# Edits to a nanobody against a Marinomonas Ap4A hydrolase

The target was a diadenosine tetraphosphate (Ap4A) HIT family hydrolase from Marinomonas.

Target sequence: MFELDAVLQKDSVLIGDLKLCQVRLINNRNAPWVILVPKRAYVEEIHQLDHSDRIQLMAESCLMAETMQDLFSPDKLNVAAIGNKVRQLHLHHVARFEADECWPEPVWGKISSKHYSDQELADILQKFKRLLGDELIEPCNG

Starting nanobody, numbered sequentially: QVQLQESGGGLVQAGGSLRLSCAASGSIPRLPTMGWYRQAPGKQREFVAISTSRNLAYAGSVKGRFTISRDNAKNTVYLQMNSLEPEDTAVYYCNVLDGKFLYWGQGTQVTVSA

In silico complex, binder last:
Amino acid sequence: MFELDAVLQKDSVLIGDLKLCQVRLINNRNAPWVILVPKRAYVEEIHQLDHSDRIQLMAESCLMAETMQDLFSPDKLNVAAIGNKVRQLHLHHVARFEADECWPEPVWGKISSKHYSDQELADILQKFKRLLGDELIEPCNG
Amino acid sequence: QVQLQESGGGLVQAGGSLRLSCAASGSIPRLPTMGWYRQAPGKQREFVAISTSRNLAYAGSVKGRFTISRDNAKNTVYLQMNSLEPEDTAVYYCNVLDGKFLYWGQGTQVTVSA
């Protein structure tokens, strides 16, 4: 039974669900940062997904990359799975700018943390939801 | 810093049209995502329309009646509002996302009389 890791739940805000992944925004206004969390129990690494799920993960990662490129116009996207602290598989997508505070370093351990205000968060979440559109799965009762 | 100047609001009868403009000035080093939100008295601010580099999106309540467009050379976004209804009465806010930075305008009042 799939259950989101408590640290991921604390550190991020739900954008919505795709076919395989739960899509979450990392609450740090200093870098646009989304994680995809495959909705599969006991999965810590990509190779532990079955073959069809690996293909689906890549498709959803590319959808997210296209969405973030369109929304933020970054200089680069960084895509990585880094599970040393949180073992549950989550695939990071980070929009990078040459002017950001730690270019060219990866953001891990190098970028300061600052939460979005409630208004900024609502605005960013709505932009993602509108761009992802019908790719997001609506709850069955709503 | 980016500064936003909305214009084009006013009073109009139901069924009428208005065109809102929002000019972005300041240092804008890349093509920003631009959009419109609105807030009626006593209600939460709601999404109206967004224009990214490749896509347009609309709230369901305005789709088919409102059209977002932009002039990238002037860093200006427009909202053409047709077939206006009294429930469209609100303060309309311009919004710009330039990279990671969010900017809001001061708002322009739109009032639709029955």

All structures and binding changes were predicted computationally, not measured.

## Step 1: Ser53→Arg, Arg54→Lys

In the binder's CDR2, Ser53 and Arg54 both made backbone hydrogen bonds to target Asp70, and the serine also bonded through its side chain. Their replacement was favored by the calculation, and this variant became the working design. The backbone bonds survived while the serine's side-chain bond was lost, so the contacts did not explain the gain.

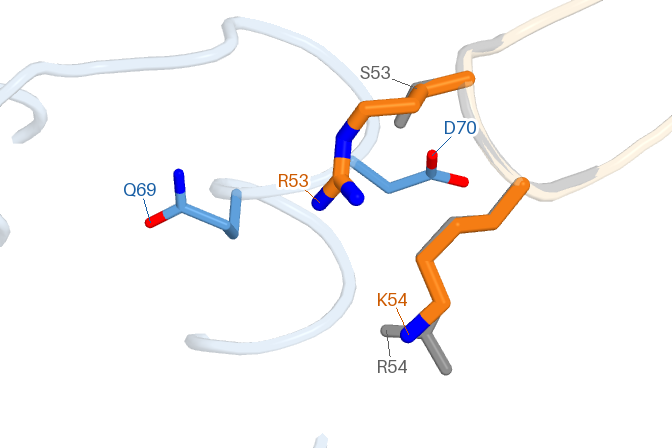
Ser53→Arg and Arg54→Lys beside target Gln69 and Asp70, with old side chains gray, new ones orange and target residues blue. Throughout, dashed lines are the polar contacts of just the one model drawn; a bond that most other predictions lack is treated as absent in the text.

## Step 2: Thr52→Pro, Arg53→Tyr

Binder Thr52 hydrogen-bonded to target Asp70 and lay against Leu131, while binder Arg53 reached Asp70 through its backbone. The calculation disfavored the pair, which was dropped. Proline kept the packing but could not donate a hydrogen bond, a loss that may have outweighed new backbone bonds nearby.

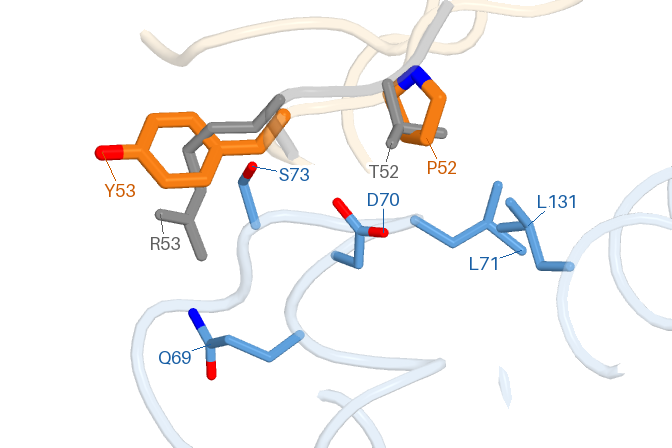
Thr52→Pro and Arg53→Tyr near target Asp70, Leu71 and Leu131.

## Step 3: Asn55→Pro, Tyr58→Ala, Leu97→Tyr

Binder Asn55 bonded to target Asp70, Tyr58 grazed target Arg130, and Leu97 in CDR3 nestled against target Leu71, Phe72 and Lys127. Strongly disfavored, the variant was discarded. Pro55 and Ala58 made no lasting contacts, and Tyr97 shifted toward target Tyr116 and Ile124. That shift, or the lost bonds from binder positions 52 and 55 to Asp70, could have been responsible.

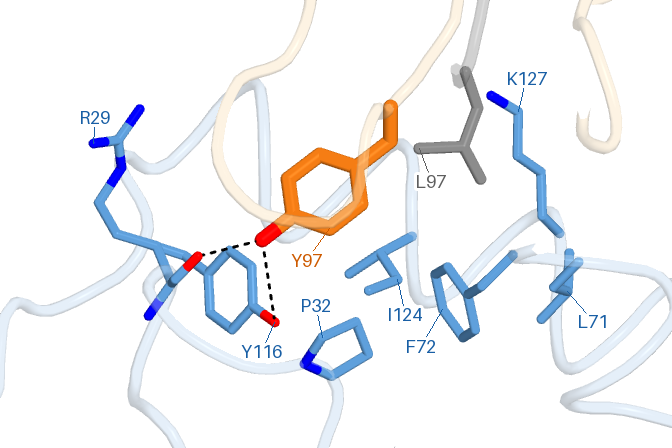
Leu97→Tyr among target Leu71, Phe72, Tyr116, Ile124 and Lys127.

## Step 4: Asn95→Phe, Gly99→Asn, Leu102→Gln

In CDR3, Asn95 bonded to target Asp123 and Lys127, Gly99 brushed target Phe72 and Phe97, and Leu102 rested on target Glu120. The calculation was essentially indifferent, and the working design stood. Phe95 packed against target Lys127 and Asn99 against target Phe97. New interactions, binder Gln102 with Lys127 and binder Arg45 with Asp123, may have offset the lost bonds.

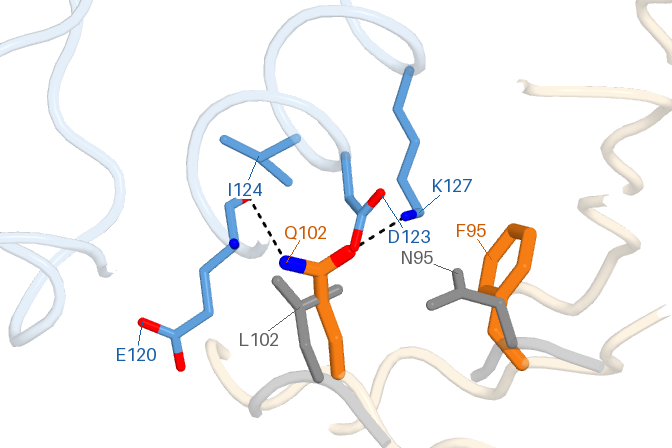
Leu102→Gln and Asn95→Phe beside target Glu120, Asp123 and Lys127.

## Step 5: Leu31→Lys, Gly99→Asn, Lys100→Arg

Binder Leu31 in CDR1 skimmed target Ser73, Gly99 made only glancing contacts, and Lys100 lay on target Asn30 and Pro32, bonding to the Asn30 backbone. This combination was disfavored and set aside. Arg100 kept those contacts and added target Asp100, while Asn99 met target Phe97. Binder Lys54 stopped packing against target Asp70, but no single cause was evident.

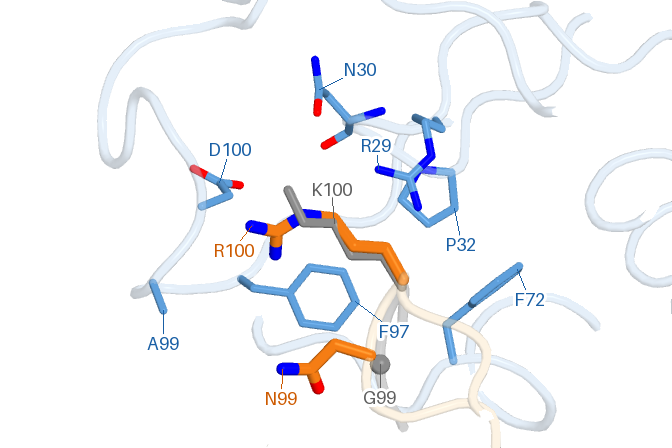
Lys100→Arg and Gly99→Asn near target Asn30, Pro32, Phe97 and Asp100.

## Step 6: Gly99→Ala

Binder Gly99, at the edge of target Phe72 and Phe97, was changed alone. The calculation disfavored alanine, so glycine stayed. The methyl group met target Phe97, while binder Lys54 again lost its packing. The loop may need glycine's flexibility, although Asn99 had been tolerated alongside other edits in step 4.

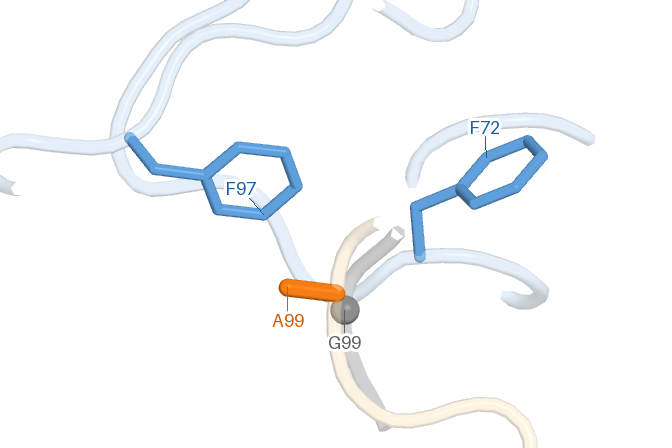
Gly99→Ala beside target Phe72 and Phe97.

## Step 7: Arg30→Lys, Ile50→Tyr, Tyr58→Leu

Binder Arg30 formed a salt bridge with target Asp75, Ile50 touched target Lys127, and Tyr58 grazed target Arg130. The edits were heavily disfavored and not kept. Lys30 lost the salt bridge despite retaining the charge. Tyr50 bonded to the backbone of target Lys127 and Leu131, but binder Asn95 and Leu97 lost contact with Lys127, suggesting that the larger ring disturbed its neighbors.

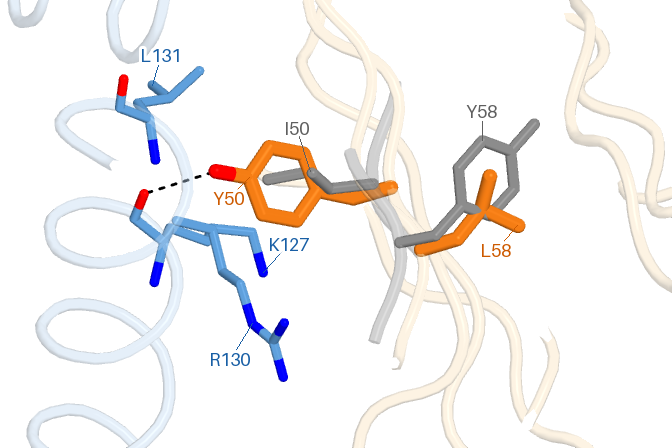
Ile50→Tyr and Tyr58→Leu near target Lys127, Arg130 and Leu131.

## Step 8: Asn55→Leu, Gly99→Leu

Leucine replaced both binder Asn55, a partner of target Asp70, and Gly99, beside target Phe72 and Phe97. The calculation strongly disfavored this variant, leaving the working design unchanged. No reliable pose emerged. Losing a hydrogen bond and crowding the glycine site were both plausible causes.

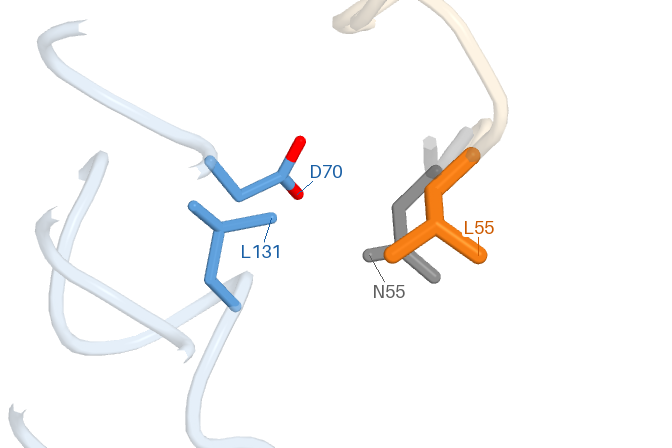
Asn55→Leu, overlaid on the earlier design's pose, near target Asp70 and Leu131.

## Step 9: Leu31→Val, Lys54→Ile, Leu97→Asp

Binder Leu31 skimmed target Ser73, Lys54 engaged target Asp70, and Leu97 sat against target Leu71, Phe72 and Lys127. The set was sharply disfavored and abandoned. The binder could not be placed with confidence, perhaps because a carboxylate is costly to bury against leucine and phenylalanine.

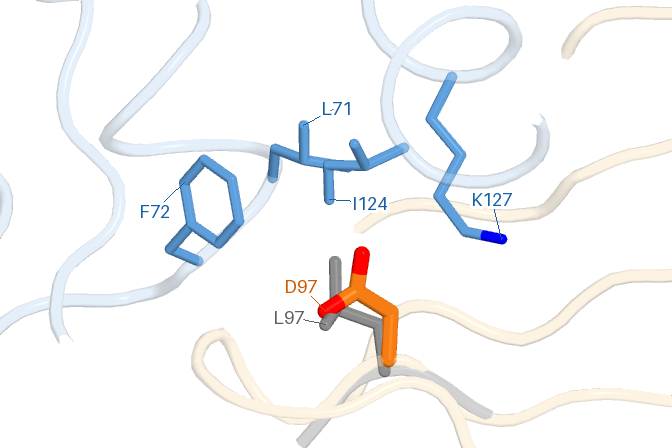
Leu97→Asp, overlaid on the earlier design's pose, among target Leu71, Phe72, Ile124 and Lys127.

## Step 10: Lys100→Ser

Binder Lys100 stretched across target Asn30 and Pro32. Shortening it was disfavored by the calculation, and lysine was retained. Serine bonded to target Tyr116 and the Arg29 backbone but left Asn30, and binder Tyr37 and Asn95 lost their bonds to target Asp123. A longer side chain may help keep the binder seated.

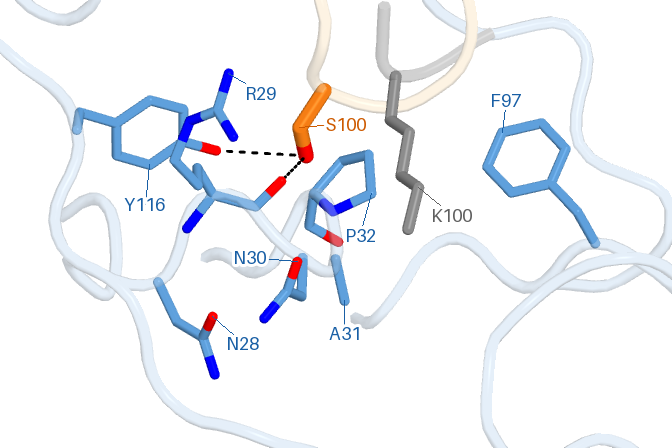
Lys100→Ser near target Arg29, Asn30, Pro32 and Tyr116.

## Step 11: Arg30→Ile, Arg53→Asn, Leu97→Arg

Binder Arg30 paired with target Asp75, Arg53 bonded to target Asp70, and Leu97 covered target Leu71 and Phe72. The calculation disfavored these edits by a wide margin, and none was kept. No dependable pose was obtained, but removing a salt bridge and putting charge on a nonpolar patch were likely liabilities.

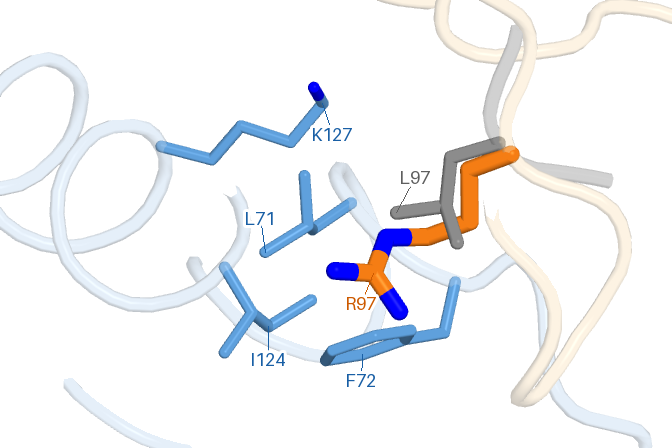
Leu97→Arg, overlaid on the earlier design's pose, beside target Leu71, Phe72 and Lys127.

## Step 12: Leu97→Asn, Leu102→Gln

Two CDR3 leucines became amides: Leu97, against target Leu71, Phe72 and Lys127, and Leu102, against target Glu120. The pair was strongly disfavored and dropped. Its binding geometry was uncertain. Since Gln102 had been tolerated in step 4, lost hydrophobic packing at position 97 was the likelier cause.

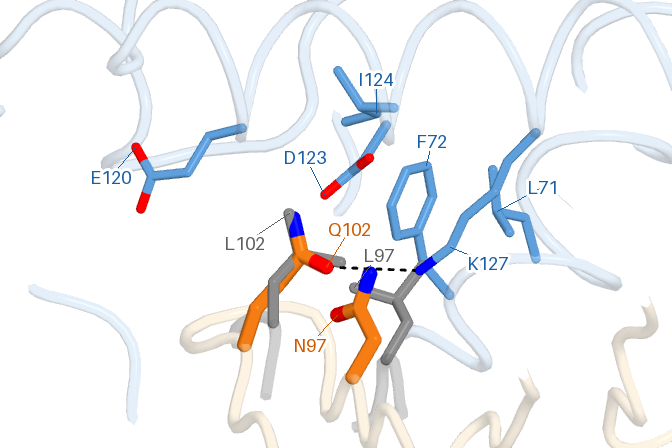
Leu97→Asn and Leu102→Gln with target Leu71, Phe72, Glu120 and Lys127.

## Step 13: Lys100→Leu

This edit removed the amine with which binder Lys100 bonded to the backbone of target Asn30. It was neither clearly favored nor disfavored, and was not adopted. Leucine lay against target Asn30, Ala31, Pro32 and Phe97, suggesting that nonpolar contact could stand in for the hydrogen bond.

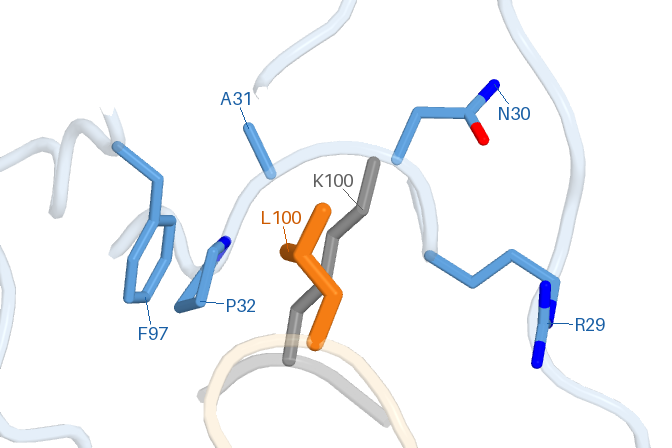
Lys100→Leu beside target Asn30, Ala31, Pro32 and Phe97.

## Step 14: Ile50→Leu, Lys54→His, Lys100→Tyr

Binder Ile50 touched target Lys127, Lys54 engaged target Asp70, and Lys100 spanned target Asn30 and Pro32. The calculation favored the combination, and all three edits entered the working design. Leu50 additionally reached target Leu131, His54 preserved the Asp70 contacts, and Tyr100 traded the hydrogen bond for contact with target Phe97. Broader hydrophobic packing probably helped, though no edit was isolated.

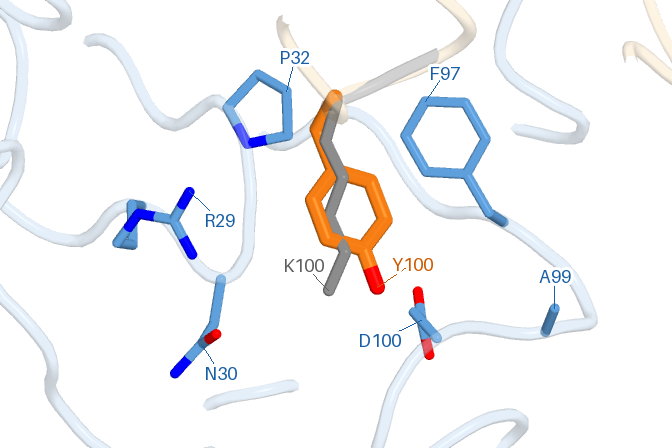
Lys100→Tyr near target Asn30, Pro32, Phe97 and Asp100.

## Step 15: Leu31→Glu, His54→Lys, Asp98→Gly

Binder Leu31 now made a backbone bond to target Ser73, His54 engaged target Asp70, and Asp98 had no stable target partner. Disfavored by the calculation, the variant was not carried forward. Lys54 kept the Asp70 contacts, but Glu31 disengaged and binder Arg30 lost target Ser73, Asp75 and Phe97. The new negative charge may have unsettled CDR1 near Asp75.

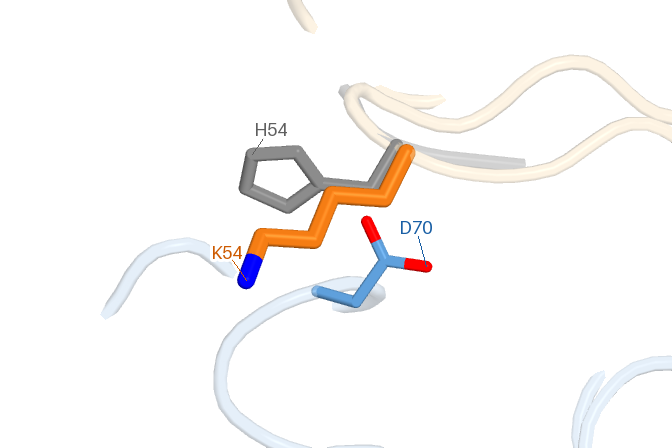
His54→Lys beside target Asp70.

## Step 16: Leu102→Phe

Binder Leu102 rested on Glu120 and Asp123 of a target helix. Phenylalanine was favored by the calculation and joined the working design. The ring kept both contacts and added target Tyr116 and Ile124. Binder Trp104 gained a bond to target Gln119, while binder Leu97 gave up Ile124. The larger, flat side chain apparently covered this surface more fully.

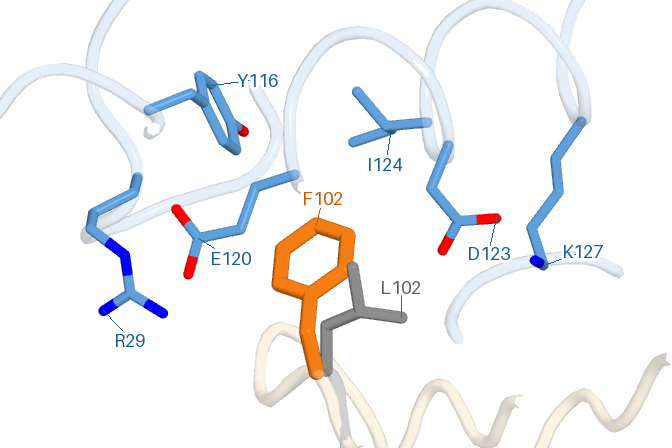
Leu102→Phe among target Tyr116, Glu120, Asp123 and Ile124.

## Combined edits: Ile50→Leu, Ser53→Arg, Arg54→His, Lys100→Tyr, Leu102→Phe

The step 16 design was the best overall, strongly favored over the starting nanobody and with a confidently predicted interface.

Final sequence: QVQLQESGGGLVQAGGSLRLSCAASGSIPRLPTMGWYRQAPGKQREFVALSTRHNLAYAGSVKGRFTISRDNAKNTVYLQMNSLEPEDTAVYYCNVLDGYFFYWGQGTQVTVSA

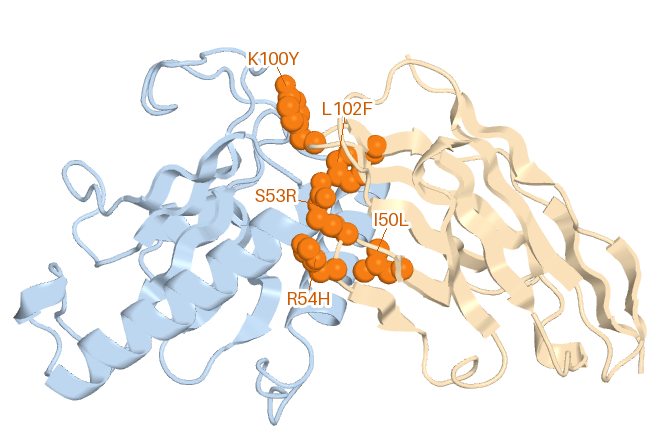
The final complex, with the target pale blue, the binder pale orange and side chains that differ from the start as orange spheres.

The predictions favored hydrophobic coverage by the binder: Leu97 on target Leu71 and Phe72, Leu50 on target Lys127 and Leu131, a large residue such as Tyr100 over target Pro32 and Phe97, and phenylalanine at 102 against target Tyr116 and Ile124. Only the last was isolated as a gain.

Favored designs also kept polar anchors: binder Arg30 with target Asp75, Thr52, Asn55 and the intervening backbone with target Asp70, and Tyr37 and Asn95 with target Asp123. The predictions argued against serine at binder position 100 and alanine in place of Gly99. On the less direct evidence of combined edits, they also discouraged polar or charged residues at 97, tyrosine at 50, and replacing Arg30, Thr52 or Asn55.